Scientist: The target is Protein containing YHS domain protein: MSGTTGQRDRQMPGMTIGVMGSAGGDITAEVREQAYRLGEEIARRGLVLLTGACPGIPQESVKGASAHGGLVVGISPALDFAEHVQRYHSPTRGYNAIVYTGSGLMGREIENIRSSDAVVFISGRVGTLGEFAIAYDEGNIIGLLRGSGGITDHLPEIIQKLAKRTRAIVCIDDDPIGLLDQLEKVYRERERPQQLKLLTQHNPDGVEEGNGGQADAVQGQPA

The starting nanobody, numbered sequentially, is: EVQLVESGGGLVQPGGSLRLSCAASGRTISDNTMAWYRQAPGKGRELVAGINFVGDTKYADSVKGRFTISRDNAKNTLYLQMNSLRPEDTAVYYCAASTPIMTSLEFISERLMSYWGQGTLVTVSS

Here is the predicted structure of the unmutated complex.
Amino acid sequence: MSGTTGQRDRQMPGMTIGVMGSAGGDITAEVREQAYRLGEEIARRGLVLLTGACPGIPQESVKGASAHGGLVVGISPALDFAEHVQRYHSPTRGYNAIVYTGSGLMGREIENIRSSDAVVFISGRVGTLGEFAIAYDEGNIIGLLRGSGGITDHLPEIIQKLAKRTRAIVCIDDDPIGLLDQLEKVYRERERPQQLKLLTQHNPDGVEEGNGGQADAVQGQPA
Amino acid sequence: EVQLVESGGGLVQPGGSLRLSCAASGRTISDNTMAWYRQAPGKGRELVAGINFVGDTKYADSVKGRFTISRDNAKNTLYLQMNSLRPEDTAVYYCAASTPIMTSLEFISERLMSYWGQGTLVTVSS
């Protein structure tokens, strides 16, 4: 797997799937298995798994992805490793990296959602509803695992009652594999072409600070 | 599973009117984005009109003011009222529905349509 992609220059990050859901409570064995299967398939496809580095549904997806060599990143509310483990009692197993935001539980939701190309909701309670509101308002690609219970099974009705229109696109499936198929299709058709268009005038190594002169190339381009 | 069946096509003189219907079965379509597409001989398929789950509409520039998309959720049916028809409106008209919920019609895309009808022919000729 790793050898087939090592011959290409990667100019942008791989598609990143954020997985949101209950951090605890009454999560059935069936819903845990669906989260695991989702993580497993994200890894199998070479996609990036992103979570809030919390127990429950997100950690089940991490178990699936890490068991299959997936790239897994956690966005922690904590300032550092010590706070992550001692104050938040948050998972560490299966992550390739954990980003310590210091933003707290609610604050890190924005970083998590903005760092995801698509966001999947499974089951969940009030925190999951909050994450959905951010994803919807930011215009994300959103996946809802139908039949997973919790707030997620009510989100289609909530969407219909919302007055605000956004660029959000909402995929619904009761099968995590089918859901991921839908999310990838929307990403390829809607987001990837626009990202590639932005890259046509972008230096993938960035633009270093100049000598402070006013004669740089931006004189002919609006800021 | 959704099945879409168009009806109402036919031969009409320039300046005339037709009403197309698209009956959906298998599932309620009230929360889907629905659209009419058309394909003229030798040309690609193009969007004519779209309607989303809250009733917002979008029209191709070539049909604005002449065509009206609507739907009746109780009958699970999509409509296209076509007035002031022109020879260039001659095409096979297709009903389409997306499984993804498109919360804004700005991003309506043929490639995101999940279900298609078989089409109904509209011929505008003297």

Colleague: All structures and binding outcomes here are computed predictions, not measurements.

Scientist: The first round puts tyrosine in place of the binder's Pro100, a CDR3 residue touching target Cys171. Could that weaken the interaction?

Colleague: Unlikely; it is predicted to strengthen it, so this becomes the parent, the design we build on. Tyrosine keeps the contact and adds target Ile169, Gln182 and Val186. Its ring probably covers a largely nonpolar patch that proline cannot span.

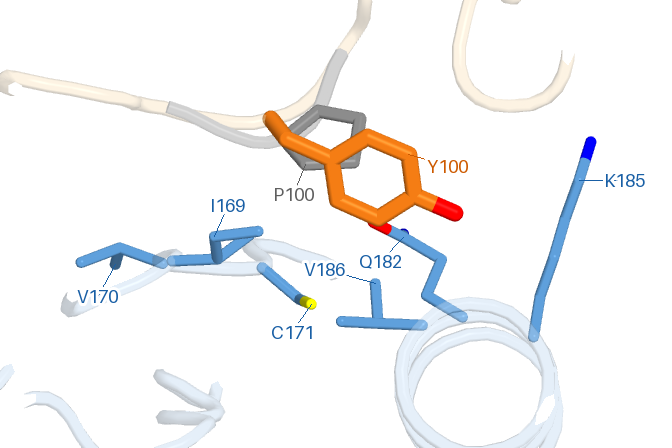
Tyrosine (orange) in place of Pro100 (gray), with target Ile169, Cys171, Gln182 and Val186 (blue). Only one of the repeated predictions is pictured each time, with dashes for its possible hydrogen bonds; the description keeps to bonds found in a majority of the models.

Scientist: Next come isoleucine in place of that Tyr100, tyrosine in place of Phe107, which touches target Arg167 and Arg190, and glutamate in place of Arg111, which forms a salt bridge with target Glu189. Is this variant worse at binding than the parent?

Colleague: Yes, it is predicted to be far worse. Tyr107 hydrogen-bonds to target Arg167, but Ile100 misses target Gln182 and Val186, and Glu111 faces another negative charge. Repulsion and lost packing may both contribute.

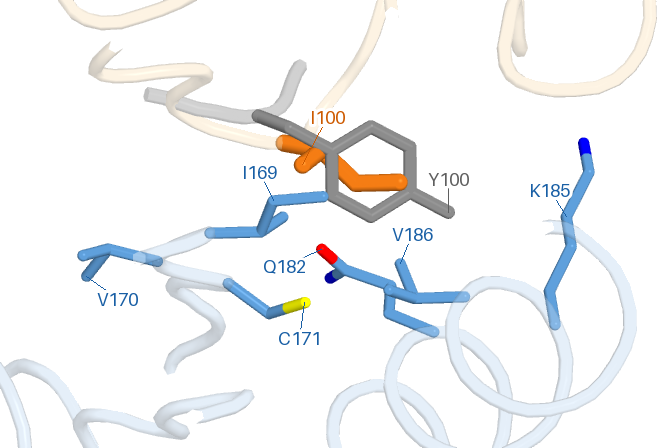
Isoleucine in place of Tyr100, with target Ile169, Cys171, Gln182 and Val186.

Scientist: Take tyrosine in place of Phe107 again, with tyrosine in place of Asp31, which has no steady contact, and glutamine in place of Val54, which grazes target Arg165. What does that do to affinity?

Colleague: It raises predicted affinity, and all three mutations join the parent. In CDR1, Tyr31 meets target Pro156 and Ile172; in CDR2, Gln54 lies against target Arg165. Tyr107 retains only target Arg167. The added packing probably helps, though no single mutation can take the credit.

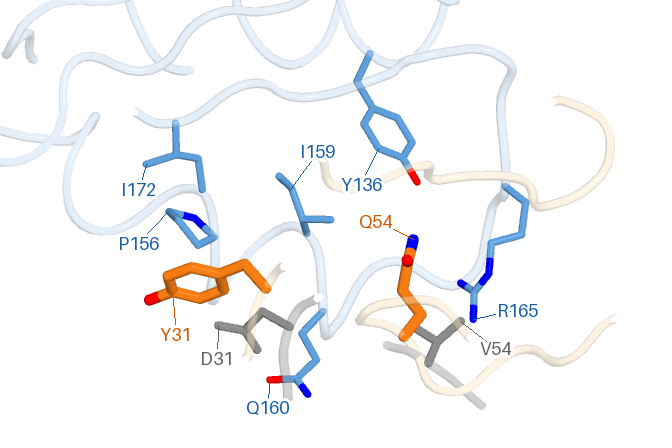
Glutamine in place of Val54 and tyrosine in place of Asp31, with target Pro156, Arg165 and Ile172.

Scientist: Binder Asp56 pairs with target Arg165, and Ile101 touches target Ile159 and Val170. Can I order glycine in place of Asp56 and leucine in place of Ile101 without worrying about losing binding?

Colleague: No, predicted binding drops sharply. Leu101 keeps a backbone hydrogen bond to target Val170 but trades Ile159 for Ile172. Glycine gives up the salt bridge, a plausible cost that cannot be separated from the shifted packing.

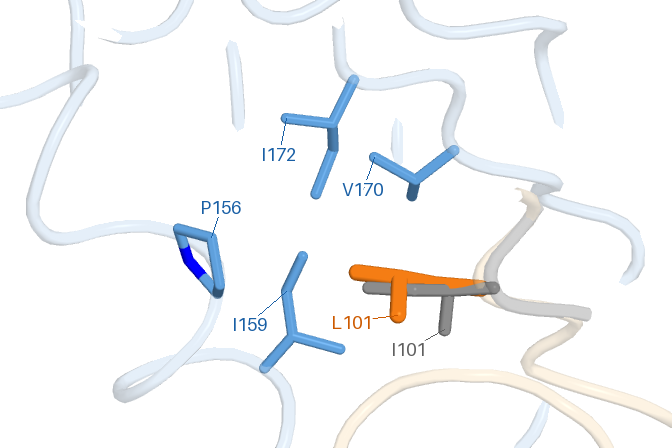
Leucine in place of Ile101, with target Ile159, Val170 and Ile172.

Scientist: Any benefit from serine in place of Asp56, lysine in place of Tyr107 and tyrosine in place of Arg111? The old residues meet target Arg165, Arg167 and Glu189, respectively.

Colleague: None; the set is a large predicted liability. Ser56 hydrogen-bonds to target Arg165 and Tyr111 still touches target Glu189, but both salt bridges disappear. Lys107 also brings positive charge near target Arg167 and Arg190, which probably repel it.

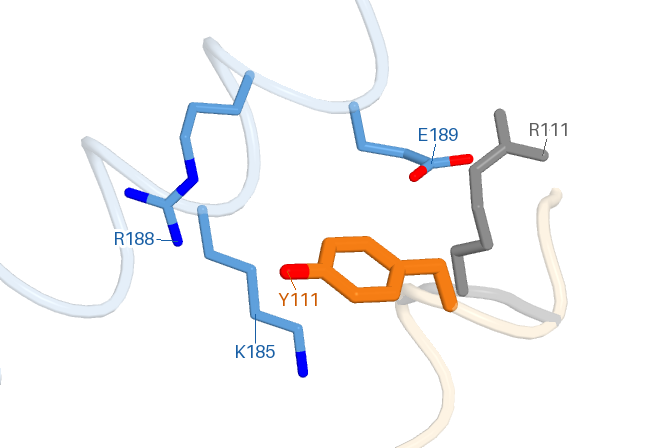
Tyrosine in place of Arg111, with target Lys185, Arg188 and Glu189.

Scientist: Would asparagine in place of Gln54, which rests against target Arg165, make binding weaker or stronger?

Colleague: Weaker, the predictions say. Asn54 only brushes target Ile159, Gln160 and Arg165. It offers the same amide on a chain one carbon shorter, so reach seems to matter.

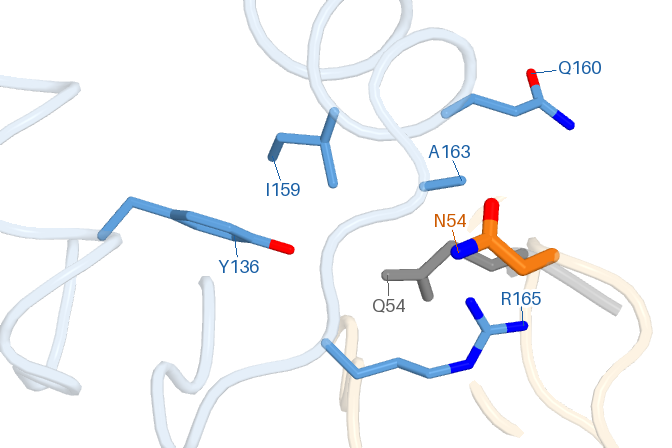
Asparagine in place of Gln54, with target Ile159, Gln160 and Arg165.

Scientist: Binder Thr103 touches target Tyr136 and Ala168 and hydrogen-bonds to the backbone of Thr166 and Ala168. Binder Ser104 skims that same loop. Could isoleucine in place of Thr103 and aspartate in place of Ser104 weaken the interaction?

Colleague: Unlikely; the pair is expected to strengthen it, and both enter the parent. Ile103 nestles among target Tyr136, Arg165, Ala168 and Val170, keeping the bond between its own backbone and Ala168. Asp104 contacts target Arg165 and makes a backbone hydrogen bond with Thr166. Fuller packing may outweigh the loss of threonine's hydroxyl.

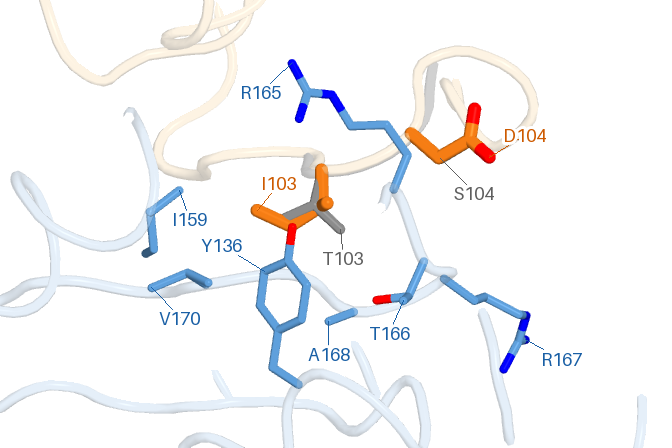
Isoleucine in place of Thr103 and aspartate in place of Ser104, with target Tyr136, Arg165, Thr166, Ala168 and Val170.

Scientist: This round has tyrosine in place of Gln54, now touching target Ile159 and Arg165; serine in place of Tyr100, on the patch around target Cys171; and tyrosine in place of Leu112, against target Lys185, Val186 and Glu189. Weaker or stronger than the parent?

Colleague: Weaker, as modelled. Tyr54 engages target Pro156, Ile159 and Gln160 but leaves Arg165, while Tyr112 meets target Glu189 and Arg190. Ser100 hardly reaches its patch, so losing that ring is one likely cost.

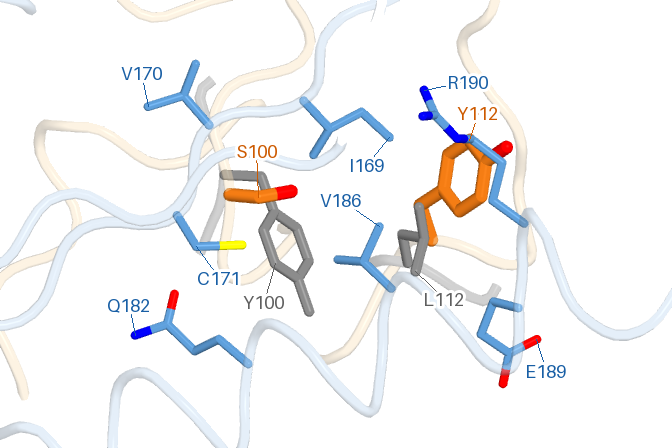
Serine in place of Tyr100 and tyrosine in place of Leu112, with target Ile169, Cys171, Val186 and Glu189.

Scientist: What happens to affinity with histidine in place of Ile103, aspartate in place of Tyr107 and lysine in place of Arg111? Their present target partners include Val170, Arg167 and Glu189, respectively.

Colleague: Computed affinity falls a long way. Asp107 gains salt bridges to target Arg167 and Arg190, but Lys111 fails to keep the one to target Glu189. His103 hydrogen-bonds to target Tyr136 while losing Ala168 and Val170. The new polar contacts apparently cannot repay those losses.

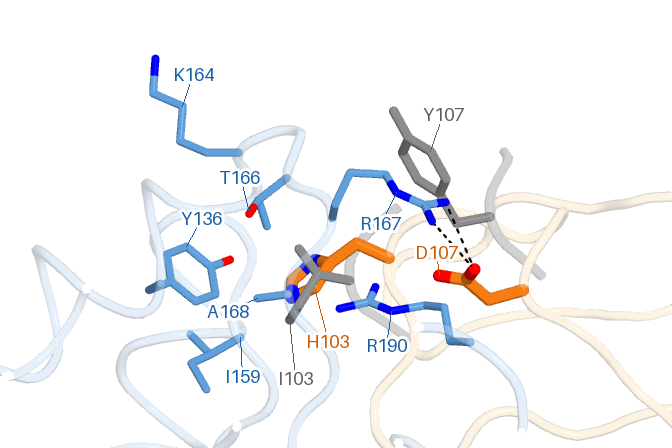
Histidine in place of Ile103 and aspartate in place of Tyr107, with target Tyr136, Thr166, Arg167 and Arg190.

Scientist: Binder Phe53 lies against target Pro156 and Gln160, with its backbone hydrogen-bonded to the latter. Can I order aspartate in place of Phe53 without losing binding?

Colleague: No, binding is expected to drop steeply. Asp53 still touches target Gln160 but loses the hydrogen bond and Pro156. A small charged group is probably a poor substitute for a ring against this helix.

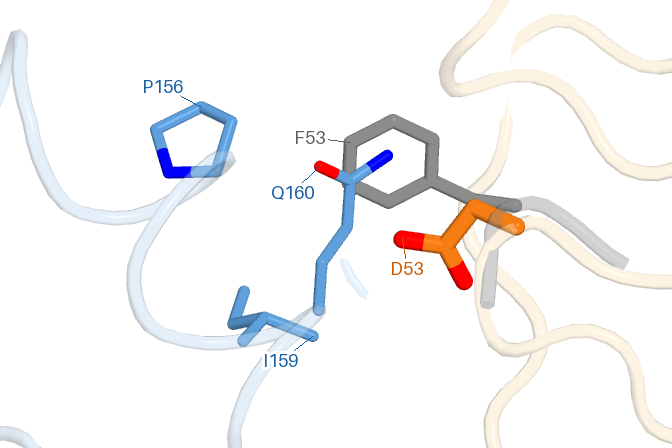
Aspartate in place of Phe53, with target Pro156, Ile159 and Gln160.

Scientist: Any benefit from leucine in place of Ile101, serine in place of Arg111 and threonine in place of Ser114? On the target, the first contacts Val170, the second pairs with Glu189 and the third grazes Lys185.

Colleague: None; predicted binding is much worse. Leu101 keeps its backbone bond but shifts its packing to target Pro156 and Ile172. Ser111 makes only a backbone hydrogen bond to target Lys185, and Thr114 has no lasting contact. The missing salt bridge and altered packing are both suspects.

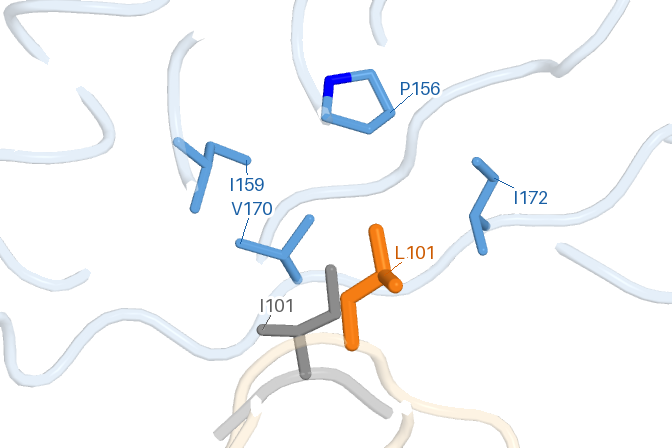
Leucine in place of Ile101, with target Pro156, Val170 and Ile172.

Scientist: Consider leucine in place of Tyr100, whose contacts now include a hydrogen bond to target Gln182's backbone, and phenylalanine in place of Tyr107, beside target Arg167. Would that bind weaker or stronger?

Colleague: Weaker, by prediction. Phe107 preserves its contact, and Leu100 keeps target Ile169, Cys171 and Val186 but loses Gln182 entirely. That suggests Tyr100 supplies useful reach and hydrogen bonding as well as nonpolar bulk, although neither mutation is isolated.

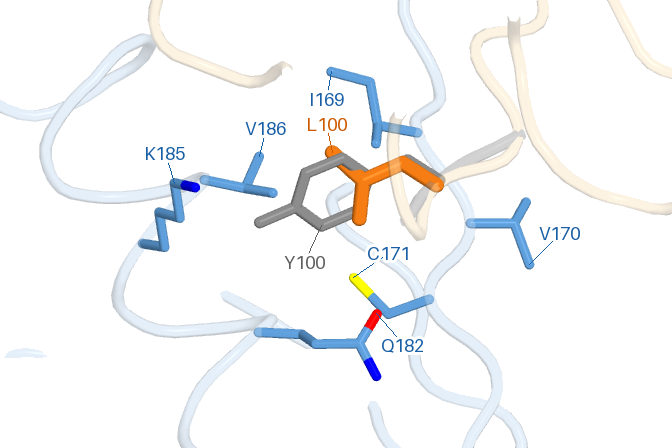
Leucine in place of Tyr100, with target Ile169, Cys171, Gln182 and Val186.

Scientist: In the current parent, Gln54 touches target Ile159 and Arg165. Could asparagine in place of Gln54 weaken the interaction here?

Colleague: Yes, that is the prediction again. Asn54 merely grazes target Gln160, and neighboring binder Phe53 loses its hydrogen bond and its contact with target Pro156. The shorter side chain may unsettle how CDR2 sits.

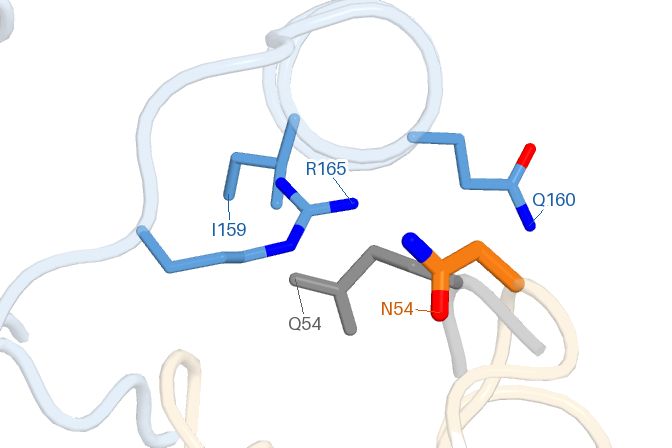
Asparagine in place of Gln54, with target Ile159, Gln160 and Arg165.

Scientist: This round puts leucine in place of Phe53, leucine in place of Tyr100 and threonine in place of Ile103. Their target partners include Pro156, Gln182 and Val170, respectively. Is the variant worse than the parent?

Colleague: Yes, far worse in the predictions. All those contacts go, although Leu53 touches target Ile159 and Gln160, and Thr103 hydrogen-bonds to the target backbone at Thr166 and Ala168. Smaller side chains probably loosen the fit at several sites together.

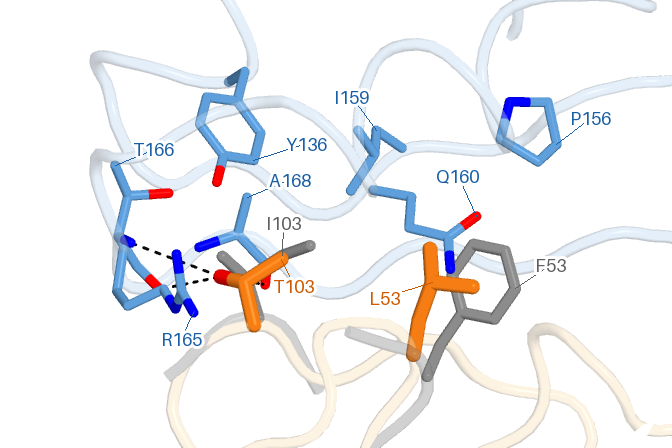
Threonine in place of Ile103 and leucine in place of Phe53, with target Tyr136, Ile159, Gln160, Thr166 and Ala168.

Scientist: What do phenylalanine in place of Ile29, aspartate in place of Tyr31 and threonine in place of Ile103 do to affinity? Ile29 has no steady contact, Tyr31 touches target Pro156 and Ile172, and Ile103 sits among target Tyr136, Arg165, Ala168 and Val170.

Colleague: They lower predicted affinity. Phe29 finds no stable partner, Asp31 exchanges its packing for a salt bridge with target Arg146, and Thr103 bonds to target Thr166 but loses Ala168 and Val170. Again, polar gains seem not to cover lost packing.

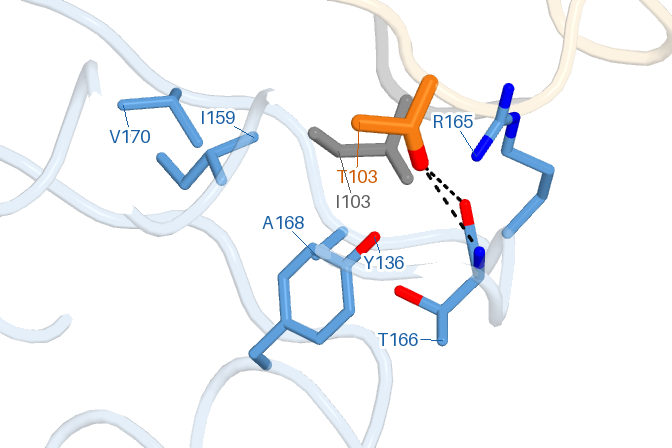
Threonine in place of Ile103, with target Tyr136, Arg165, Thr166, Ala168 and Val170.

Scientist: Which design comes out best overall?

Colleague: The parent from round seven, carrying Tyr31, Gln54, Tyr100, Ile103, Asp104 and Tyr107. It is predicted to bind far better than the starting nanobody, with a confidently modelled interface.

Its sequence is: EVQLVESGGGLVQPGGSLRLSCAASGRTISYNTMAWYRQAPGKGRELVAGINFQGDTKYADSVKGRFTISRDNAKNTLYLQMNSLRPEDTAVYYCAASTYIMIDLEYISERLMSYWGQGTLVTVSS

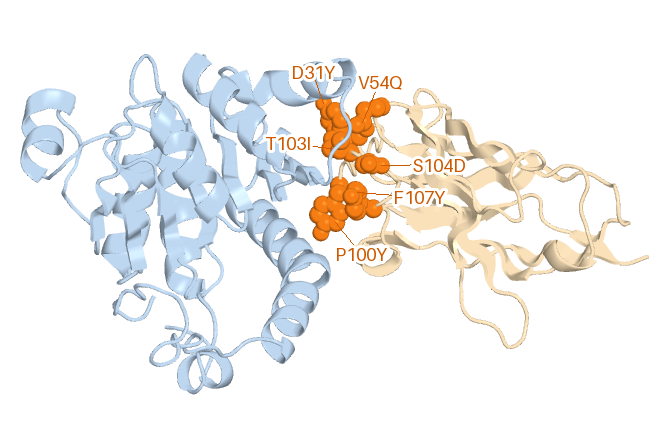
The final complex, with the target pale blue, the binder pale orange and side chains that differ from the start as orange spheres.

Scientist: So what does this target want from a binder?

Colleague: The predictions favor a CDR3 whose backbone hydrogen-bonds to target Thr166, Ala168 and Val170, with close packing alongside. On the binder, that means tyrosine at 100, long enough to reach target Gln182, and branched nonpolar isoleucines at 101 and 103, the latter accompanied by Asp104. Around target Pro156, they favor aromatic rings at binder positions 31 and 53, with glutamine at 54 extending to target Arg165. Binder Asp56 and Arg111 supply opposite charges for target Arg165 and Glu189, while Leu112 covers target Val186.

The evidence is cleanest for binder Phe53, Gln54 and Tyr100, since the other positions change only in combination. The predictions argue against shortening those side chains, breaking the existing salt bridges, placing positive charge at 107 or negative charge at 111, and trading snug nonpolar packing for a new polar contact.